# Fitting a minibinder to a PadR family regulator

Exposed tyrosines among lysines and arginines pose a mixed chemical problem: a binder has to cover aromatic rings while leaving hydroxyls and charges with suitable partners. That is the surface offered by this target, the transcription regulator PadR N-terminal domain-containing protein from Gammaproteobacteria.

Target sequence: MDVKTVCLGMLTDGDASGYDMKKNFESSFGHFFPAGYGSIYPALATLARNGLVEFEHVPQDGKPDRKVYSITAKGREELMQGLDNPNPAHKVRSEFLASLWFAHLMPEEQVDTMFRNKLAEIEEFLVLIEEFKTCECPTMPPGAQFVAGFGKHMASSFKQYIEDNRAMLTEADNEDLQSATG

Starting minibinder, 71 residues: SLSIFERFGPLGYRIAYQLYREFGEEVFEALLDNSEILEDSMKGASSPREFFDNLFKDHDSFFENYYEERQ

Modelled complex:
């Protein structure tokens, strides 16, 4: 599944601009399937060229017209084919965890900074996802509710694990363990 | 020119770096040739996030047209 298929899926919920698409990726969808403007706009151009989406120009005061995209019948067929996979991948590639595997090669201060930065990032996400669940979730399809709940559950568990276990890597006060854990 | 980013100090340089990283050199240079878009997007922005929100909220047609021409 690629950015084009996700864009088609989003357009089934309503017409959208590239900006609207980016906002949707930023909200709750992006924590498991990130996409930047550098991938969204080429995807929309390809979809339009292949007749999978259409667009209309919407005027803006003193600015170039905005393109608002809509999915076509051909686009819906392509989306259904893109979703026709009973074994979709769940991919995890964490530089944070990979770096921590080698924490013994880092200054303790760097590891402590990594934990503080990650906890702040998780807190920002938890605020975002809680706001989404409170304000928008009741009107969303069950699949979106499931994925948002998964995101909250995983982020909360990630935070809890860091809080409970960070001392393993940063606590010089466990005396001789510091030199032995290297 | 890069002078538009210099007027905004460290914020301007952060934005220039993120634009380059997100879109690459060619798109970045095309944006420099369209400095009015950059100036409008900097207006009222106090962070890279606010700049990019303004840029794509009001000027996403630049990117849409750019990528259509490269198809």
């Amino acid at each position: 599944m690629d950015v084009k298929t996700v864009c088609l899926g989003m357009l089934t919920d309503g017409d959208a601009s590239g900006y609207d698409m980016k906002k949707n990726f930023e909200s709750s969808f992006g924590h498991f399937f990130p996409a930047g403007y550098g991938s969204i706009y080429p995807a929309l151009a390809t979809l339009a060229r292949n007749g999978l989406v259409e667009f209309e120009h919407v005027p803006q005061d003193g600015k170039p017209d905005r393109k608002v995209y809509s999915i076509t019948a051909k686009g819906r067929e392509e989306l259904m084919q893109g979703l026709d996979n009973p074994n979709p991948a769940h991919k995890v590639r964490s530089e944070f965890l990979a770096s921590l595997w080698f924490a013994h090669l880092m200054p303790e201060e760097q590891v402590d900074t990594m934990f503080r930065n990650k906890l702040a990032e998780i807190e920002e996400f938890l605020v975002l996802i809680e706001e989404f669940k409170t304000c928008e979730c009741p009107t969303m399809p069950p699949g979106a509710q499931f994925v948002a709940g998964f995101g909250k559950h995983m982020a909360s568990s990630f935070k809890q694990y860091i809080e409970d276990n960070r001392a393993m890597l940063t606590e010089a006060d466990n005396e001789d363990l510091q030199s032995a854990t290297g | 020119s890069l002078s538009i980013f210099e007027r905004f100090g460290p914020l301007g340089y952060r934005i220039a770096y993120q634009l380059y990283r997100e879109f690459g050199e060619e798109v970045f240079e095309a944006l420099l040739d369209n400095s009015e878009i950059l100036e409008d997007s900097m207006k009222g922005a106090s962070s890279p996030r606010e700049f990019f929100d303004n840029l794509f909220k009001d000027h996403d047609s630049f990117f849409e047209n750019y990528y259509e021409e490269r198809q």

The binder lays its fifth helix across target Tyr19, Tyr37 and Tyr41, with acidic side chains reaching nearby lysines. Its second helix adds Glu22 and Phe23, beside target Tyr37 and Gly38. Every structure and binding effect here is computed, not measured. Each trial edits the working design, the best one so far.

Trial 1. Leucine goes in place of binder Pro48 and glutamate in place of Asp58, a pair predicted to be neutral. Position 48 has no steady target contact either way. Glu58 keeps the salt bridge to target Lys63 but stops packing against it, while binder Glu64 gains a hydrogen bond to the backbone of target Lys67. Neither edit is kept.

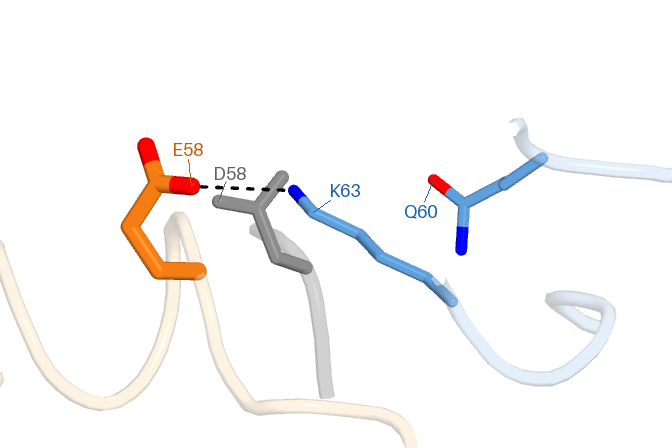
Glutamate in place of Asp58 near target Gln60 and Lys63, with the old side chain gray, the new one orange and target residues blue. These views use one predicted model apiece and draw its polar contacts as dashes; some don't hold up in repeat predictions, and the text doesn't count them.

Trial 2. With methionine in place of Gln71, the binder's last residue, the modelled interaction is about unchanged. Glutamine hydrogen-bonds to target Arg49 and rests against it. Methionine bonds to that arginine through its backbone and lies on target Pro42 and Ala45, apparently an even trade. Gln71 stays.

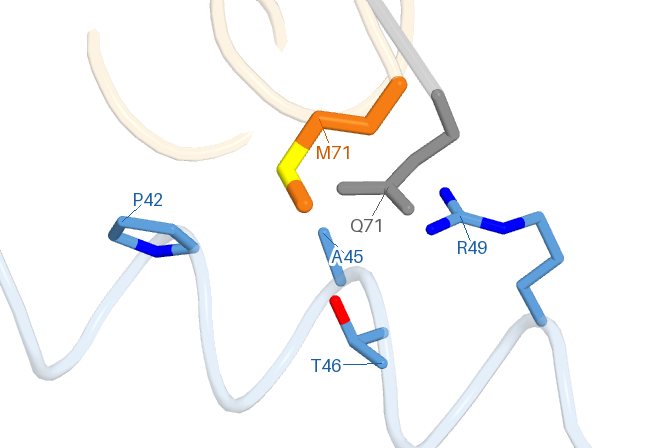
Methionine in place of Gln71, with target Pro42, Ala45, Thr46 and Arg49.

Trial 3. Tyrosine in place of Phe52 and aspartate in place of Glu64, both in the binder's fifth helix, are predicted to strengthen binding greatly. Tyr52 meets target Tyr37, where phenylalanine had no lasting contact. The shorter Asp64 retains glutamate's contacts with target Tyr41, Lys67 and Tyr69, and now packs against Tyr69 as well as hydrogen-bonding to it. Binder Asp40 also pairs with target Lys63, and binder His59 touches target Pro64. Either edit could be responsible, and both enter the working design.

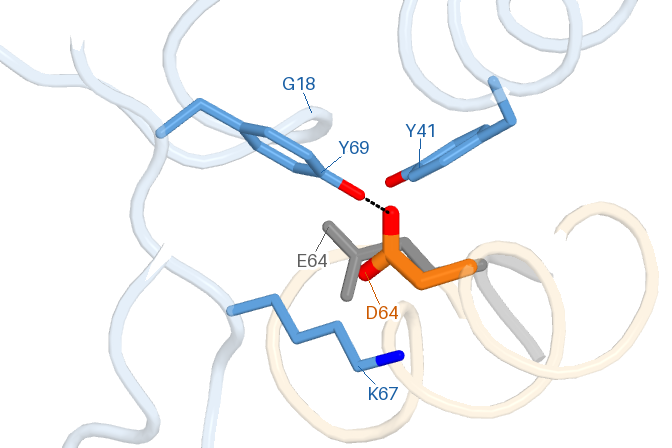
Aspartate in place of Glu64, with target Gly18, Tyr41, Lys67 and Tyr69.

Trial 4. The binder takes glutamate in place of Asp40 and methionine in place of Asp53, and is far inferior by the score. No reliable bound arrangement emerges. Both aspartates formed salt bridges, to target Lys63 and Lys23 respectively, and Asp53 also hydrogen-bonded to target Tyr19. Methionine cannot supply that charge, a plausible but unisolated cause. Both edits are dropped.

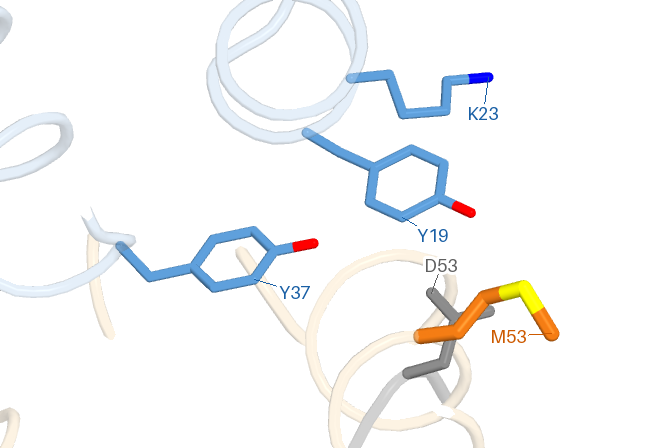
Methionine in place of Asp53, with target Tyr19, Lys23 and Tyr37.

Trial 5. Phenylalanine in place of binder Asp53 and tryptophan in place of Asp64 are predicted to be strongly deleterious. The complex is too uncertain to read new contacts from. Large rings probably suit neither the site by target Tyr19 and Lys23 nor the one by target Lys67 and Tyr69, where small acids made hydrogen bonds. The aspartates remain.

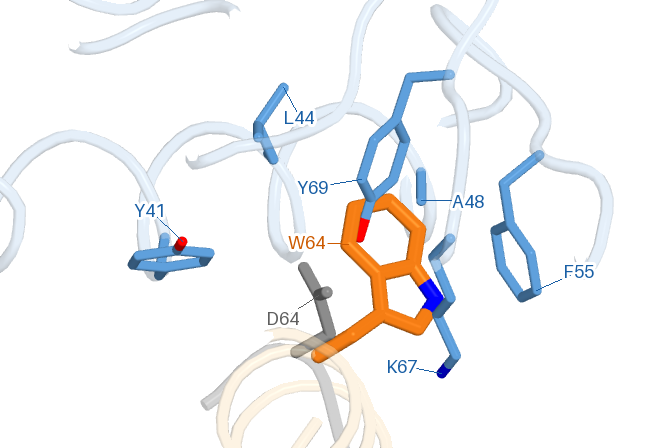
Tryptophan in place of Asp64, laid onto the earlier design's pose near target Tyr41, Phe55, Lys67 and Tyr69.

Trial 6. Glutamate in place of binder Asp58, this time alone, is predicted to weaken binding. It gains a salt bridge to target Lys63 but loses a backbone hydrogen bond to target Gln60. Binder Asp40, His59 and Asn65 also lose their links to target Lys63, Pro64 and Lys67, respectively. One new ion pair seems not to repay those losses, so Asp58 stays.

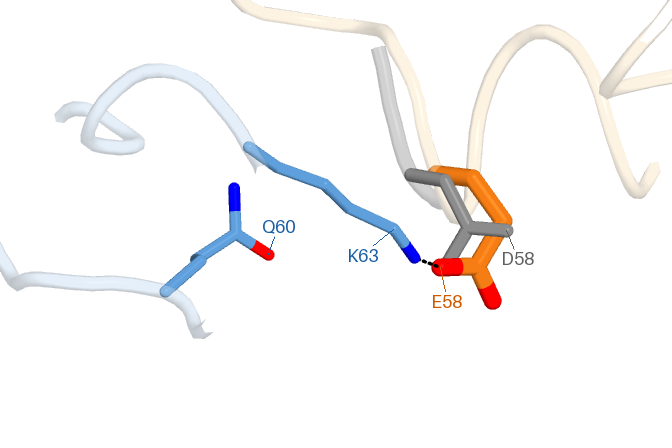
Glutamate in place of Asp58, beside target Gln60 and Lys63.

Trial 7. With glutamate in place of both Asp58 and Asp64 on the binder, the modelled interaction gets much weaker. Glu58 again exchanges the bond to target Gln60 for a salt bridge. Glu64 hydrogen-bonds to the backbone of target Gly18 instead of to Tyr69, and binder Asp60 loses its hydrogen bond to target Tyr41. The drop exceeds that for Glu58 alone, suggesting that the shorter acid fits position 64 better. Neither edit survives.

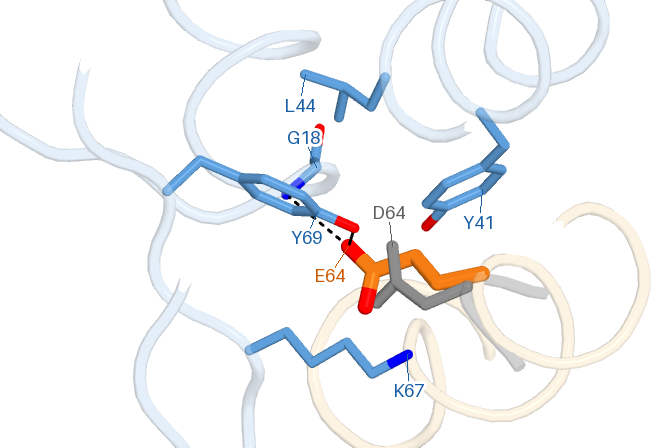
Glutamate in place of Asp64, with target Gly18, Tyr41, Lys67 and Tyr69.

Trial 8. Arginine in place of binder Lys57 is inferior by the score. Both side chains lie against target Tyr19, but arginine brings its positive charge near target Lys63. Repulsion may contribute, and the lysine is retained.

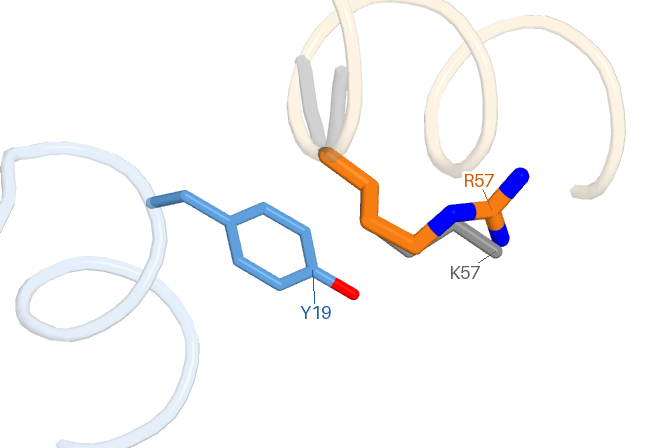
Arginine in place of Lys57, beside target Tyr19.

Trial 9. Putting leucine in place of binder Asp60 is predicted to weaken binding sharply. The aspartate hydrogen-bonds to target Tyr41 and to the backbone of target Tyr19. Leucine has a similar branched shape but can make neither bond, which may be why the variant cannot be placed with confidence. Asp60 stays.

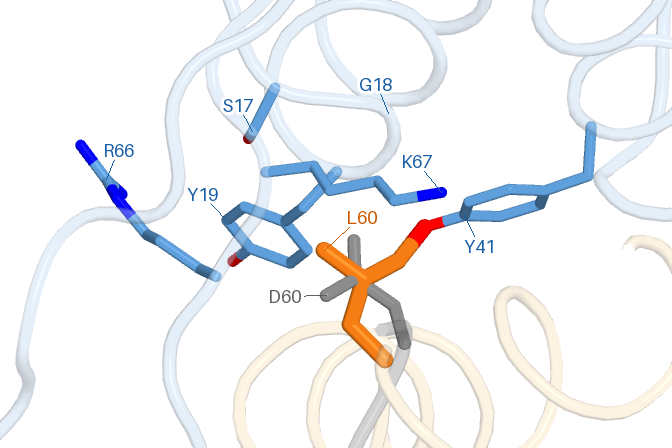
Leucine in place of Asp60, with target Ser17, Gly18, Tyr19 and Tyr41.

Trial 10. Isoleucine goes in place of binder Tyr67, and the modelled interaction gets far weaker. It still touches target Tyr41 and Pro42, but farther along the helix, binder Asp53, Phe56 and Asp60 each lose a contact with target Tyr19. Binder Arg49 gains a salt bridge to target Glu26 while approaching the like charge of target Lys23. The tyrosine ring may help seat the whole helix, and it is kept.

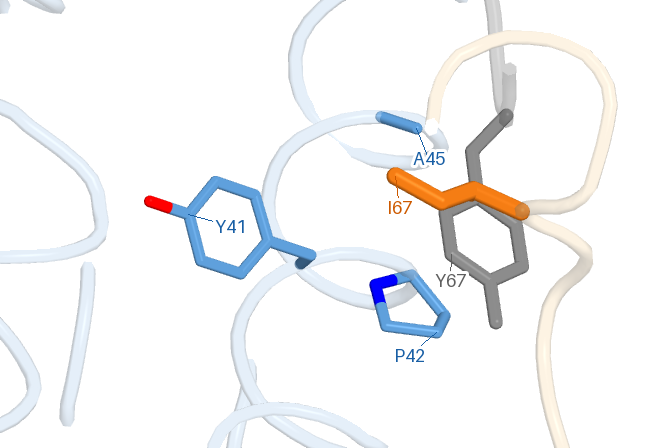
Isoleucine in place of Tyr67, with target Tyr41, Pro42 and Ala45.

Trial 11. Leucine in place of Phe28, in the binder's third helix, is predicted to be beneficial. Neither residue makes steady contact with the target, so the contacts do not explain the gain; altered packing within the binder is one possibility. Leu28 joins the working design.

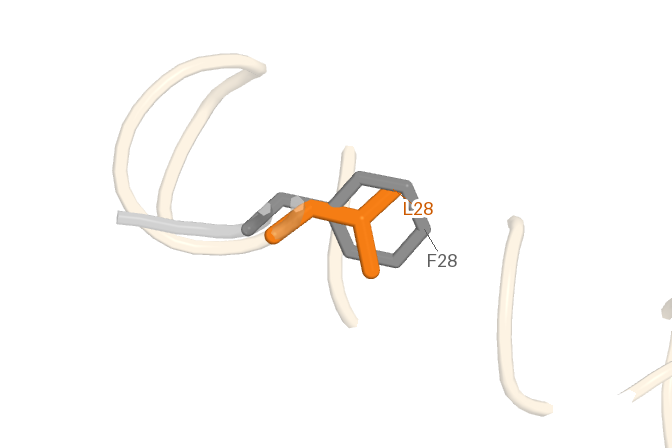
Leucine in place of Phe28, with no target residue close enough to draw.

Trial 12. Alanine in place of binder Ser41, together with glutamate in place of Asp58, is predicted to be highly deleterious. Position 41, in the fourth helix, has no regular target partner before or after. Glu58 still contacts target Gln60 and Lys63 but lacks the salt bridge that Asp58 now makes to that lysine. This loss hardly explains so large a drop. Both edits are discarded.

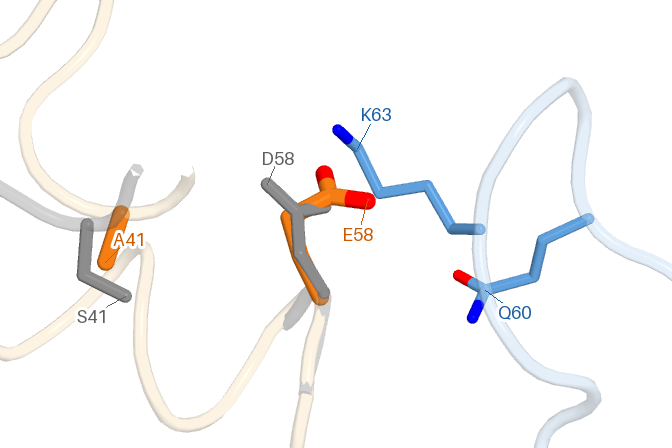
Glutamate in place of Asp58 and alanine in place of Ser41, with target Gln60 and Lys63.

Trial 13. Valine in place of Glu22, in the binder's second helix, is much inferior by the score. Glutamate nestles against target Tyr37 and Gly38 and hydrogen-bonds to their backbone, whereas valine only grazes Gly38. These residues begin a target helix, where free backbone NH groups typically welcome a carboxylate, so losing that cap is a likely cause. Glu22 remains.

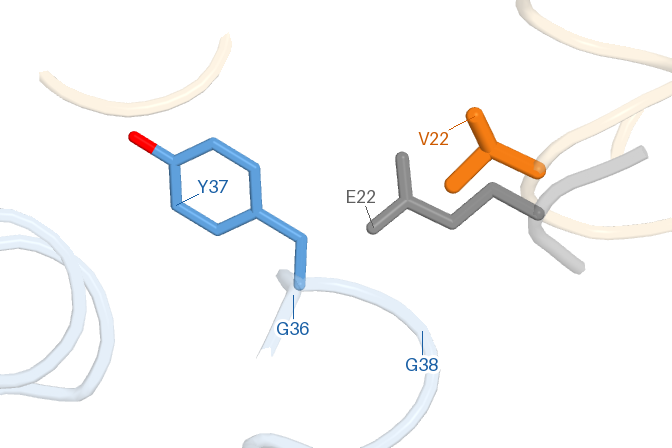
Valine in place of Glu22, with target Gly36, Tyr37 and Gly38.

Trial 14. Glutamate in place of binder Asp58 and tyrosine in place of His59 leave predicted binding about the same. Glu58 keeps only its backbone bond to target Gln60. Tyr59 preserves histidine's contact with target Pro64 and adds packing and a hydrogen bond to target Lys63, perhaps replacing what position 58 gives up. The working design is unchanged.

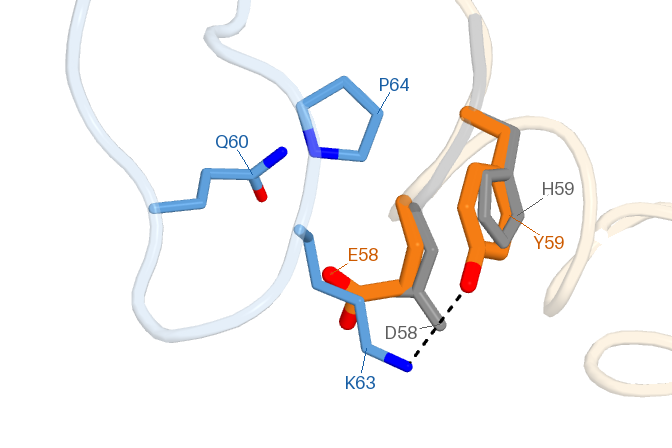
Glutamate in place of Asp58 and tyrosine in place of His59, with target Gln60, Lys63 and Pro64.

Trial 15. When the binder carries arginine in place of Lys57 and glutamate in place of Asp58, the modelled interaction gets weaker. Contacts with target Tyr19 and Lys63 persist, but the two positions lose their backbone hydrogen bonds to target Arg66 and Gln60. Binder His59 also shifts from target Pro64 to Lys63, suggesting a poorer fit along this loop. Neither edit is adopted.

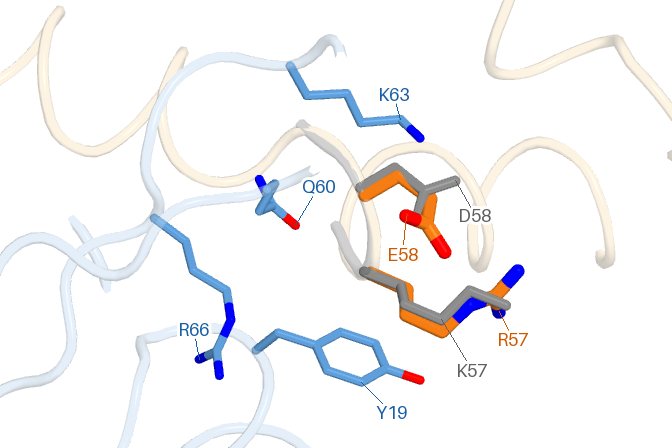
Arginine in place of Lys57 and glutamate in place of Asp58, with target Tyr19, Gln60, Lys63 and Arg66.

Trial 16. Histidine in place of binder Phe56 and arginine in place of Gln71 are predicted to weaken binding greatly. Phenylalanine spans target Tyr19, Tyr37 and Tyr41. Histidine loses Tyr19 and hydrogen-bonds to Tyr41, which loses its bond to binder Asp60. Arg71 gives up glutamine's hold on target Arg49, possibly through charge repulsion. The effects cannot be separated, and both edits are dropped.

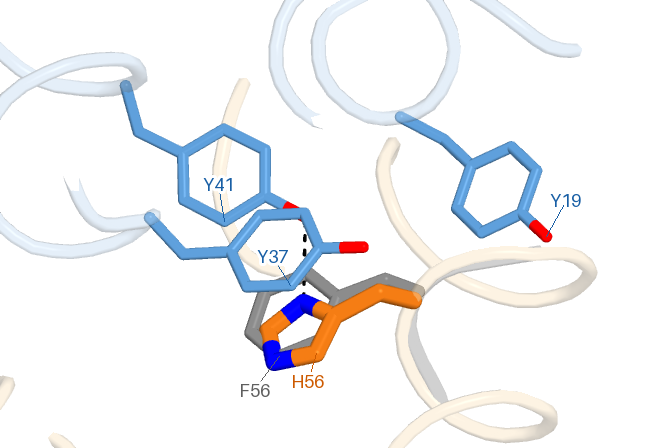
Histidine in place of Phe56, with target Tyr19, Tyr37 and Tyr41.

The best design overall comes from trial 11. It carries Leu28, Tyr52 and Asp64, has a confidently modelled interface, and is far superior to the start by the score.

Final sequence: SLSIFERFGPLGYRIAYQLYREFGEEVLEALLDNSEILEDSMKGASSPREFYDNLFKDHDSFFDNYYEERQ

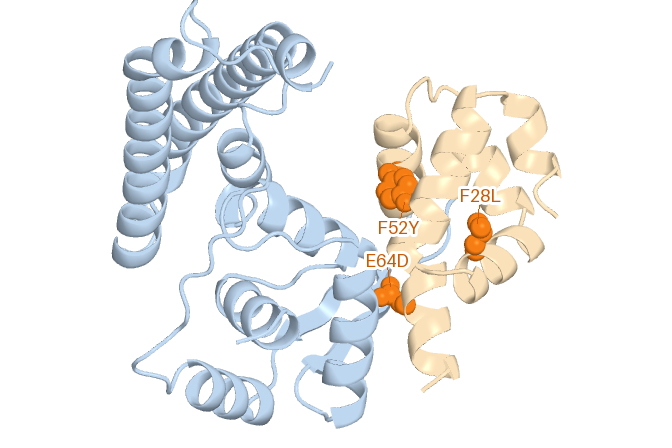
The whole final complex, with the target pale blue, the binder pale orange and side chains that differ from the start as orange spheres.

The predictions favor a binder that covers the target's tyrosines with aromatic side chains, here Phe23, Tyr52, Phe56, Phe63 and Tyr67, and sets acids of suitable length around them. On the binder, that means glutamate at 22 for the backbone of target Tyr37 and Gly38, and aspartate at 53 for target Lys23, at 60 for target Tyr19 and Tyr41, at 64 for target Tyr69, and at 40 and 58 for target Lys63. They also favor lysine over arginine at binder position 57 and, away from the interface, leucine at 28.

They disfavor nonpolar replacements for the interface acids and isoleucine at binder position 67. Histidine at 56 and arginine at 71 fare poorly, at least together. Even a conservative edit deserves care: variants with glutamate at 58 are predicted to be neutral at best.